Designing an antibody Fv against the KH-like domain of Der

This site asks a binder to cover exposed nonpolar groups while finding partners for the acidic side chains, basic side chains and open backbone around them. Burying the nonpolar groups is generally favorable, but polar groups stripped of water need new hydrogen bonds. The target is the KH-like domain of the GTPase Der from Levilactobacillus brevis.

Target sequence: KRVQSATLNDVVMDAIALNPTPSDNGKRLRVYYATQVAIAPPTFVVFVNDPKMMHFSYERFLENQIREHFDFEGTPIHLIERARK

Starting Fv: VH: QVQLVQSGAEVKKPGASVKVSCKASGYTFTNYYMNWVRQATGQGLEWMGWIKPFDDKAGYAQKFQGRVTMTRNTSISTAYMELSSLRSEDTAVYYCARMPLSSQGNYFDYWGQGTTVTVSS VL: QSVLTQPPSVSAAPGQKVTISCSGSSSNIGGNSVSWYQQLPGTAPKLLIYDNNKRPSGIPDRFSGSKSGTSATLGITGLQTGDEADYYCGTLDRSLIDGGVFGGGTKLTVL

The predicted pose of the binder on its target:
């Protein structure tokens, strides 16, 4: 299953509005956009300022928001963080 | 059926390192997060960190930053936890534990049998 | 000291009911599902309750869970001697770098 890119980004931005991204030492993880790069299993690249700031609980939160919204319950979802300016 | 089988007990001296393995079977190893939890004798459960076998990304509890490394070998469905600069306080049973694929699934559905690590001078 | 607070021990006679509390905060229990684990002496922990109040297959309905605000409760009715164990609550904490948190554990004694 491939999701619409615009809808994916709406889900991600809504999730961030609900639960702000982590901060480390005064720096905040910024999410620029996301795109789907595979379907079996569904795999998403999330472009961020610093991939090392994507902590366990936040990554799990984003995965679970995507899983819930697109009805991937019981489905593996992979999130990959990449740096982008 | 899901199984997590861990390596055998270890006895180490202070300052040494230990590497515990956790071999998974009965499911697609790369699809599920693996966590490591330890328990000192007579104490509670202490979360140490996690690994995504899919891309080898790991995260560690602050207490263990700089001393712990979590890795995996996907070809043999095995996760590893290595703890360095061992002290007597590191004497504990070490468990691997799997997280499910549920949107509300922030729990550990299957646990390994545990690996006793004893650090004695 | 644990991020999640549990009583250190509880006890009751066979056939009776006990509850075990787990107190946290808005960053953990308040915003995340709670799970409960049973640890029989000398064994690995076993999932007892997930998603606040759901039982895995094979767990009898005399075990129940609930969550209200920043607290969770494990209930056990019809106590049996085989229920003597340590019980742990667990959840995620979004304010901590480590993410995963457990209560300090509660030892249940059946007298």
């Amino acid at each position: 299953k491939r999701v619409q890119s615009a809808t994916l980004n709406d889900v991600v931005m809504d999730a961030i509005a609900l639960n702000p991204t982590p901060s480390d030492n005064g720096k905040r993880l910024r999410v620029y956009y996301a795109t789907q790069v595979a379907i079996a299993p569904p795999t998403f690249v999330v472009f961020v300022n610093d991939p090392k700031m994507m902590h366990f609980s936040y990554e799990r939160f984003l995965e679970n928001q995507i899983r819930e919204h697109f009805d991937f319950e019981g489905t593996p979802i992979h999130l990959i963080e990449r740096a982008r300016k | 059926q899901v199984q997590l089988v861990q390596s055998g007990a270890e006895v180490k001296k202070p300052g040494a390192s230990v590497k515990v393995s956790c071999k998974a079977s009965g499911y697609t190893f790369t699809n599920y997060y693996m966590n490591w939890v330890r328990q000192a004798t007579g104490q509670g459960l202490e979360w140490m960190g996690w690994i995504k076998p899919f891309d080898d990304k790991a995260g560690y509890a602050q207490k263990f930053q700089g001393r712990v490394t979590m890795t995996r070998n996907t070809s043999i469905s095995t996760a590893y936890m290595e703890l360095s600069s061992l002290r007597s306080e590191d004497t504990a049973v070490y468990y691997c534990a799997r997280m499910p694929l549920s949107s509300q699934g922030n729990y550990f559905d299957y646990w390994g049998q545990g690996t006793t690590v004893t650090v004695s001078s | 000291q644990s991020v999640l607070t549990q009583p250190p021990s509880v006890s009751a006679a066979p056939g009776q009911k006990v509850t075990i509390s787990c107190s946290g905060s808005s960053s953990n229990i308040g915003g995340n599902s709670v799970s409960w684990y049973q640890q029989l002496p000398g064994t690995a922990p076993k999932l007892l309750i997930y998603d606040n109040n759901k039982r895995p297959s094979g767990i009898p309905d005399r075990f129940s869970g609930s969550k209200s605000g920043t607290s969770a409760t494990l209930g056990i009715t019809g106590l049996q001697t085989g229920d003597e164990a340590d019980y742990y609550c667990g959840t995620l904490d979004r304010s901590l770098i480590d993410g995963g948190v457990f209560g300090g554990g509660t030892k249940l004694t059946v007298l």

All structures and binding outcomes here are predicted by computation, and none is measured. Binder residues carry HC (heavy chain) or LC (light chain), and unprefixed residues belong to the target. Numbering is sequential along each chain. Each round edits the reference, meaning the best design so far.

At the start, HC Y33, HC W47, HC W50, HC M99 and LC L92 surround the target's helical F56. CDR-H3 hydrogen-bonds to R60, N64, R67 and the loop around G74, while HC F54 lies against the strand bearing H78 and I80.

Round 1. HC D55L and HC K57N in CDR-H2, with HC N106S in CDR-H3, are predicted to leave binding about as it is. Leucine settles against I80, and serine keeps the hydrogen bond to R60. Losing the lysine removes salt bridges to E59 and E81 and a bond to the M54 backbone, which new packing and backbone bonds may offset. The starting design remains the reference.

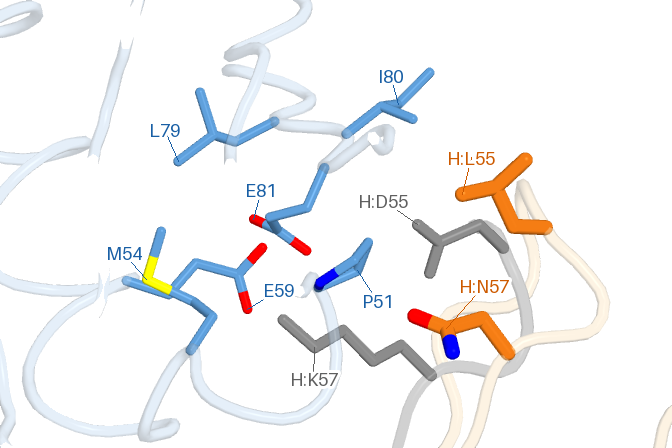
HC K57N and HC D55L near E59, I80 and E81, with old side chains gray, new ones orange and target residues blue. Dashes in these pictures mark polar contacts in a single prediction; the text goes by what most predictions agree on, which may be fewer bonds.

Round 2. Against the target, the form with HC T30Q and HC N35G in CDR-H1 and HC M99F in CDR-H3 is predicted to outperform the reference. Phenylalanine covers F56 and R60 as methionine does, and its flat ring may suit both. The HC Q30 backbone bonds to H78, and HC S102 trades its E73 bond for a backbone bond to G74. Glycine makes no lasting contact. Credit cannot be divided, and all three edits carry forward.

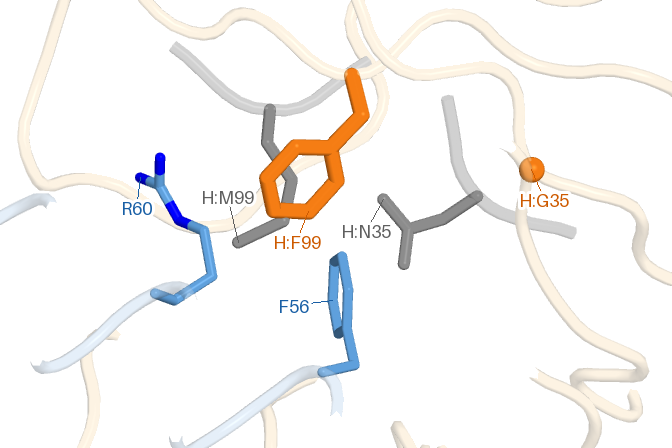
HC M99F and HC N35G beside F56 and R60.

Round 3. Relative to the reference, HC Y33V, HC W50Y and HC S102L hardly alter the modelled association. Valine and the new tyrosine both still reach F56, although valine gives up R60 and the hydrogen bond to E63. Leucine retains the G74 bond, which uses only backbone atoms. These surviving contacts may explain the tolerance. Nothing is kept.

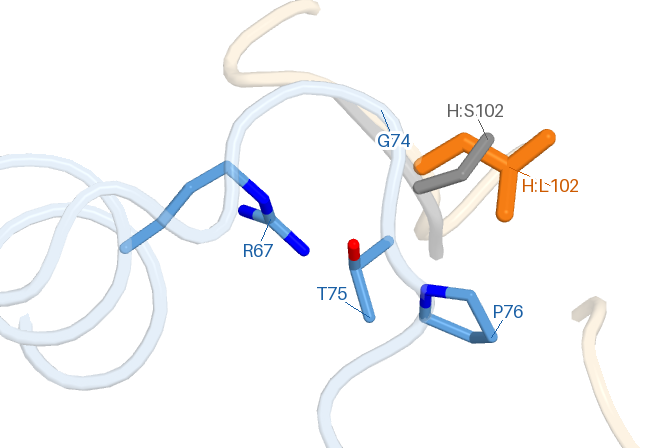
HC S102L beside G74, T75 and P76.

Round 4. HC F54L, HC D55V and HC N106Y versus the reference: predicted binding is far worse. Beforehand, phenylalanine spans H78, L79 and I80, aspartate sits near the like-charged E81, and asparagine bonds to R60. The edited binder cannot be placed reliably, so lost strand packing or crowding near R60 is only a guess at the cause. The edits are dropped.

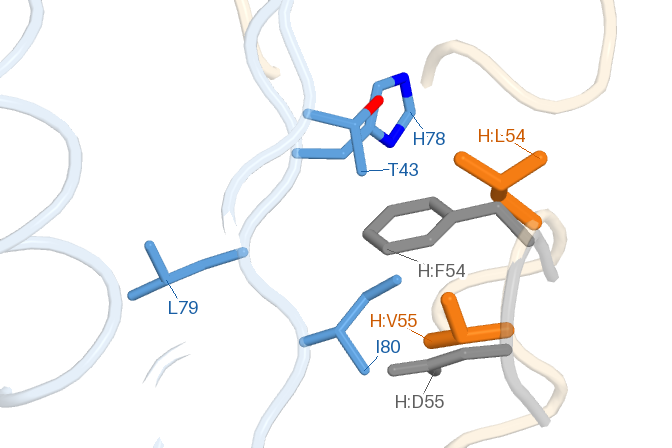
HC F54L and HC D55V with H78, L79 and I80.

Round 5. HC Q30T in CDR-H1 and HC F99L in CDR-H3 leave computed binding roughly unchanged. Threonine makes the same backbone bond to H78, so that bond does not need glutamine. Leucine loses R60 but stays on F56, suggesting that an aromatic ring is optional here. The reference stands.

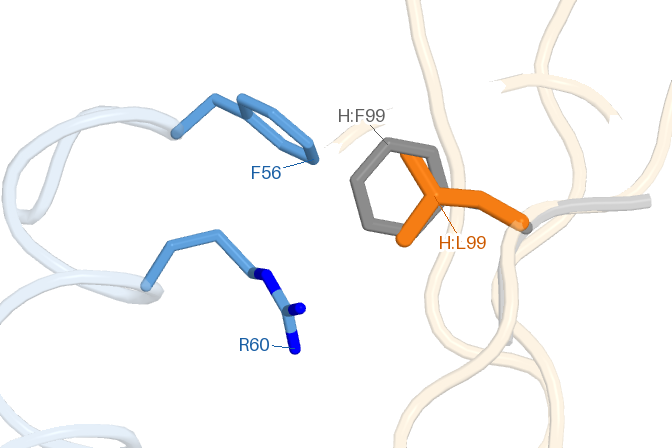
HC F99L next to F56 and R60.

Round 6. The form with HC Q104L, HC N106Y and LC I97S is expected to perform worse against the target than the reference. Both heavy-chain positions lose hydrogen bonds to R60, with leucine now leaning on N64 and E68 and tyrosine on F56. Serine in CDR-L3 still touches H55. Poorer pairing of the arginine is a plausible cost, despite a new bond to it from HC P100. None is retained.

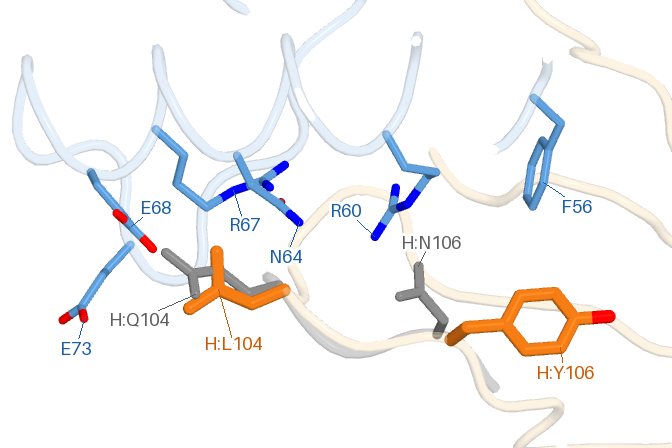
HC Q104L and HC N106Y among F56, R60, N64 and E68.

Round 7. Relative to the reference, HC N31L, HC W50N and HC Q104H weaken the predicted association. Leucine keeps P76 but cannot replace asparagine's hydrogen bond to H78. Beside F56, a small polar amide replaces a broad ring. Histidine gains a bond to E73 as the backbone bond to R60 goes, and HC K57 loses its salt bridges. Any of these losses could matter, and the reference holds.

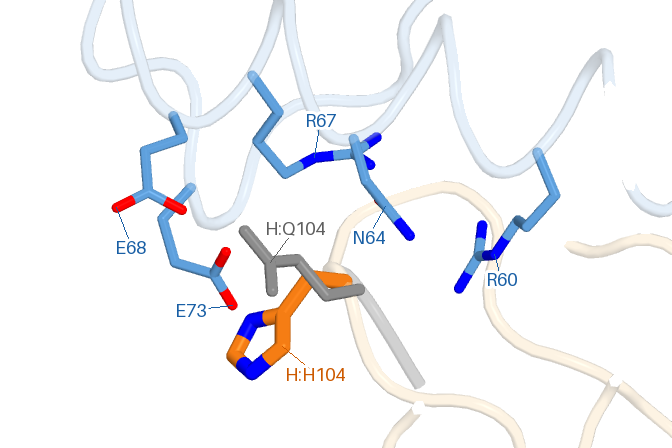
HC Q104H near R60, N64 and E73.

Round 8. HC D55W, HC L101D and HC Q104N versus the reference: modelled binding is far worse. Yet the new contacts look attractive. Tryptophan covers I80 and E81, aspartate forms salt bridges with R60 and R67, and asparagine bonds to R67 while losing R60. Aspartate also brings negative charge close to E63, in place of a leucine resting on P76. Repulsion and dehydration may outweigh the gains, but no edit is isolated. All are discarded.

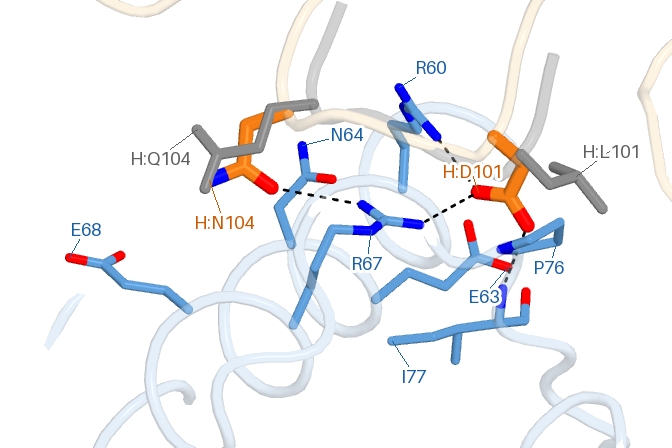
HC L101D and HC Q104N among R60, E63, N64 and R67.

Round 9. HC S102T and HC Q104L in CDR-H3, with LC S33P in CDR-L1, are predicted to weaken binding. Threonine reproduces serine's loop contacts, while leucine again lacks the backbone bond to R60. Proline has no persistent target contact, but LC L92 slips off S57 and R60, so an indirect effect is possible. The reference is unchanged.

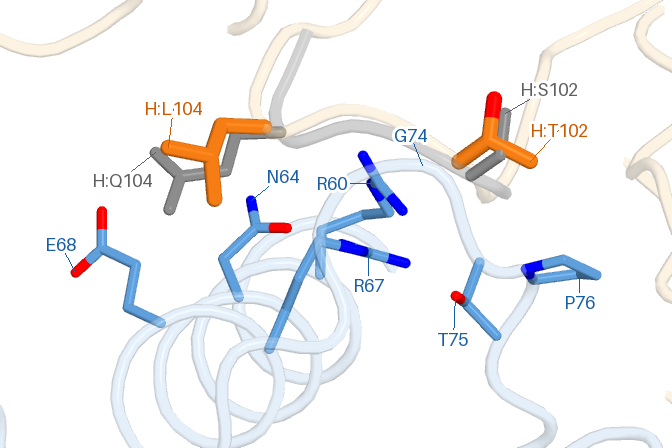
HC S102T and HC Q104L with R60, N64, G74 and P76.

Round 10. Against the target, the HC G105Y and LC L92M form is computed to perform worse than the reference. Glycine's backbone bond to R60 disappears, as does that of neighboring HC Q104, perhaps because tyrosine cannot adopt the same loop shape. Methionine keeps F56 but not leucine's contacts with S57 and R60. Neither edit is kept.

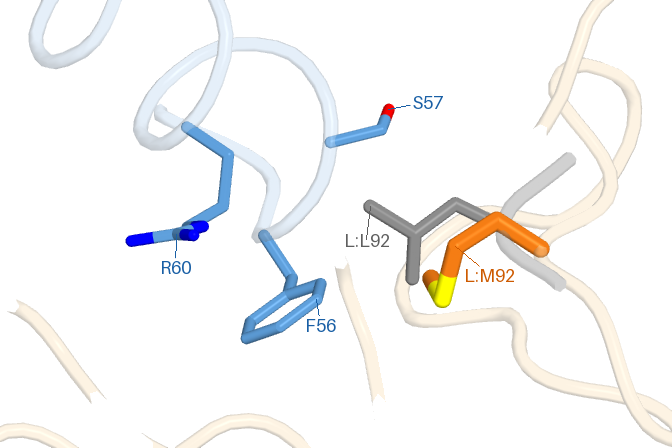
LC L92M beside F56, S57 and R60.

Round 11. Relative to the reference, HC S102W, HC Q104L and LC R94S greatly weaken the modelled association. Tryptophan preserves the contacts from G74 to P76, and serine grazes S57 just as arginine does. Backbone bonds from HC 104 to R60 and from HC S103 to R67 vanish. The contacts do not explain the size of the drop. The edits are set aside.

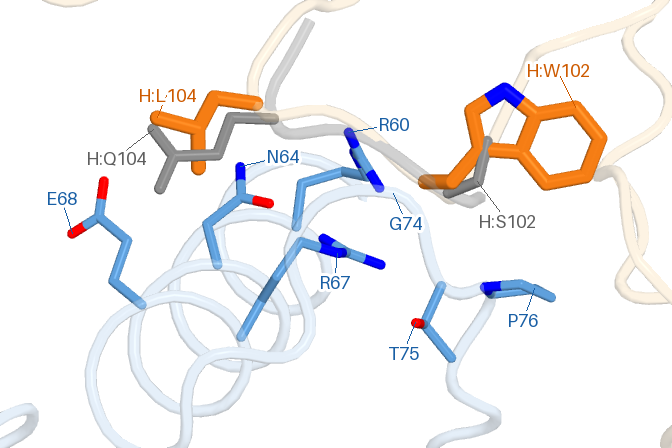
HC S102W and HC Q104L near R60, R67, G74 and P76.

Round 12. HC N31D and HC Q104S versus the reference: predicted binding is better. Aspartate keeps asparagine's contacts with P76 and H78, and its charge may strengthen the hydrogen bond to the histidine. Serine's backbone bonds to N64 and E73, where glutamine's bonds to R60 and N64, so losing this R60 bond is not always costly. Either edit could be responsible, and both enter the reference.

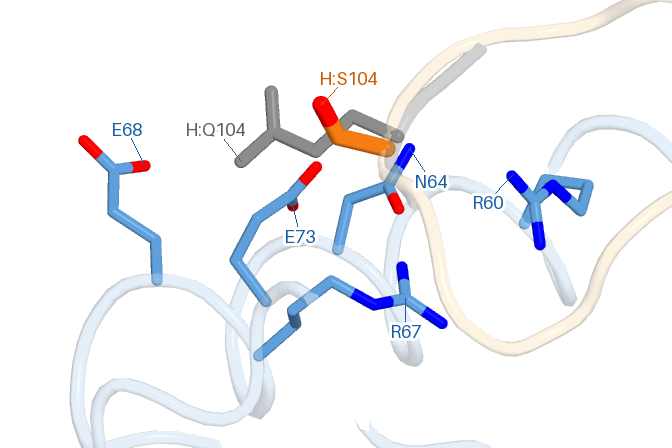
HC Q104S with R60, N64 and E73.

Round 13. HC Q30L in CDR-H1, with HC F99I and HC S104L in CDR-H3, leaves expected binding much as it is. The leucines give up backbone bonds to H78, N64 and E73, and isoleucine holds F56 without R60. New packing of HC Y33 against R60 and E63 may compensate. Leucine at HC 104 therefore does not always accompany a decline. The reference stays.

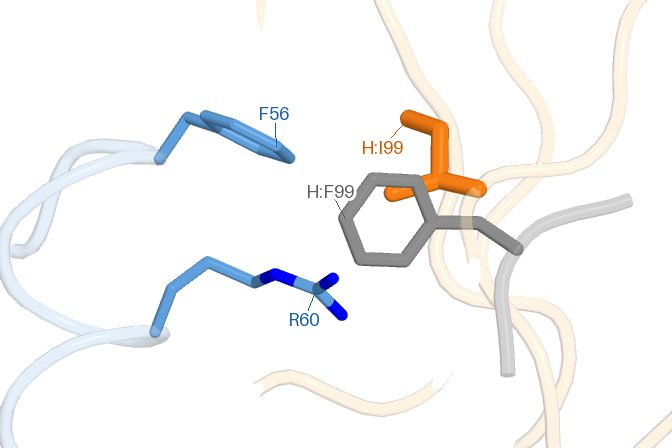
HC F99I beside F56 and R60.

Round 14. Against the target, the HC W50F and HC F99L form is predicted to perform on a par with the reference. Both side chains shrink but remain nonpolar and keep their partners, F56 for phenylalanine and both F56 and R60 for leucine. That probably explains the tie. Neither is adopted in this round.

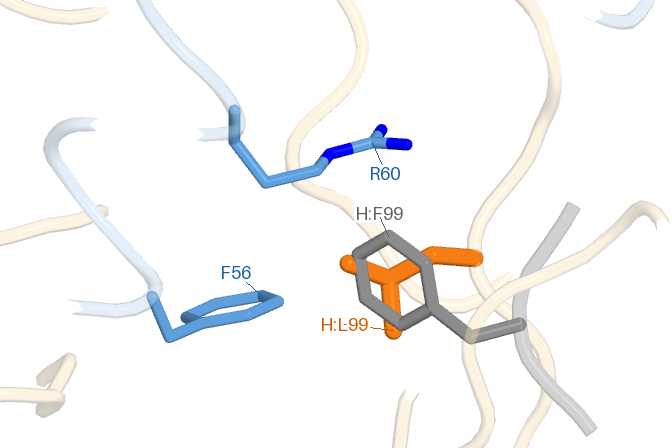
HC F99L with F56 and R60.

Round 15. Relative to the reference, HC L101K and HC S104R do not appreciably alter the computed association. Lysine still rests on P76 and bonds to H78 and the I77 backbone. Arginine, much longer than serine, forms salt bridges with E68 and E73. These pairings may only repay the cost of dehydrating and ordering flexible charged side chains. Nothing carries forward.

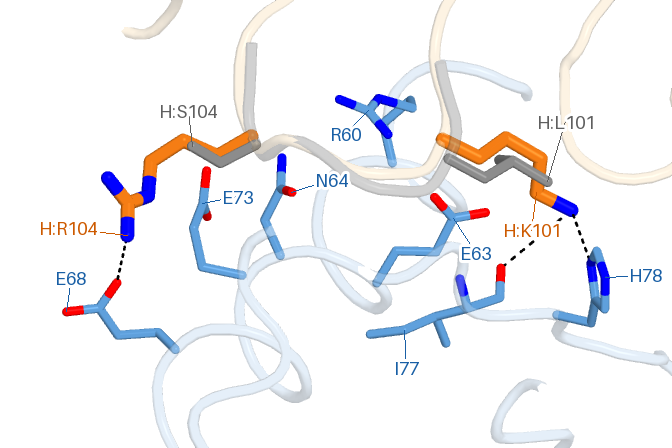
HC L101K and HC S104R among E68, E73, I77 and H78.

Round 16. HC G35N, HC W50F and HC F99L versus the reference: modelled binding is better. Phenylalanine stays on F56, leucine keeps only R60, and the restored asparagine brushes F56 where glycine offers nothing. Round 14 differs only in lacking HC G35N, so that edit makes the difference in this background. Such a faint contact suggests an indirect role, perhaps supporting neighboring side chains. All three edits are kept.

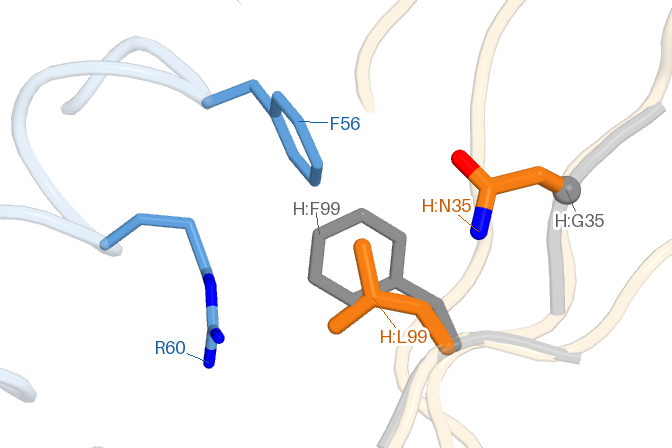
HC F99L and HC G35N near F56 and R60.

Round 17. HC N35V in CDR-H1 and LC R94T in CDR-L3 are predicted to leave binding about level. Valine loses the faint F56 contact, and threonine skims S57 as arginine does. Any supporting role at HC 35 thus seems not to require an amide. The reference is retained.

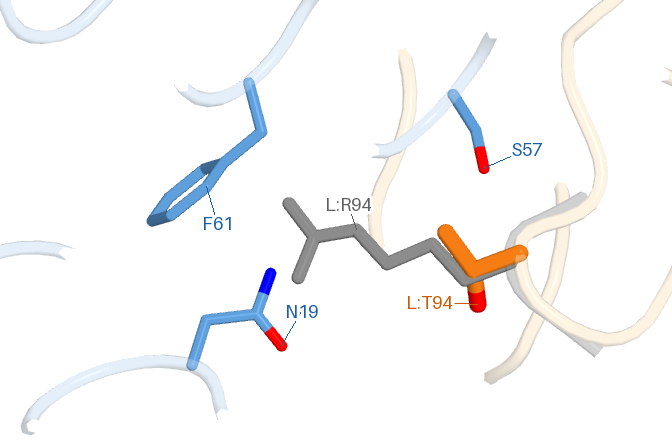
LC R94T with N19, S57 and F61.

The best design comes from round 16 and is predicted to bind far better than the start, with a confidently modelled interface. Its net edits are HC T30Q, HC N31D, HC W50F, HC M99L and HC Q104S.

Final Fv: VH: QVQLVQSGAEVKKPGASVKVSCKASGYTFQDYYMNWVRQATGQGLEWMGFIKPFDDKAGYAQKFQGRVTMTRNTSISTAYMELSSLRSEDTAVYYCARLPLSSSGNYFDYWGQGTTVTVSS VL: QSVLTQPPSVSAAPGQKVTISCSGSSSNIGGNSVSWYQQLPGTAPKLLIYDNNKRPSGIPDRFSGSKSGTSATLGITGLQTGDEADYYCGTLDRSLIDGGVFGGGTKLTVL

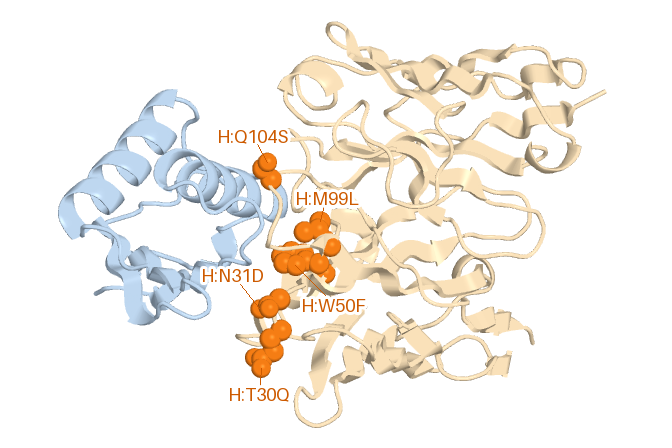
The final complex, with the target pale blue, the binder pale orange and side chains that differ from the start as orange spheres.

The predictions favor a nonpolar enclosure for F56 and neighboring R60, built from HC Y33, HC W47, LC L92, an aromatic ring at HC 50 and a hydrophobic side chain at HC 99. With HC F50 and HC L99 in place, they prefer asparagine to glycine at HC 35. Along the target strand, the favored design uses HC F54 for packing, HC K52 to pair with E59 and E81, and a hydrogen-bonding aspartate at HC 31 facing H78.

CDR-H3 meets R60, N64, R67, G74 and I77 largely through its backbone. Here the predictions favor leucine at HC 101, serines at HC 102 to 104, glycine at HC 105 and a small polar partner for R60 at HC 106, while tolerating positive charge at HC 101 and HC 104. They disfavor combinations that put aspartate at HC 101, put tyrosine at HC 105 or HC 106, or remove the ring at HC 50 or HC 54, as well as most that put leucine at HC 104. Each of these cautions rests on edits made together.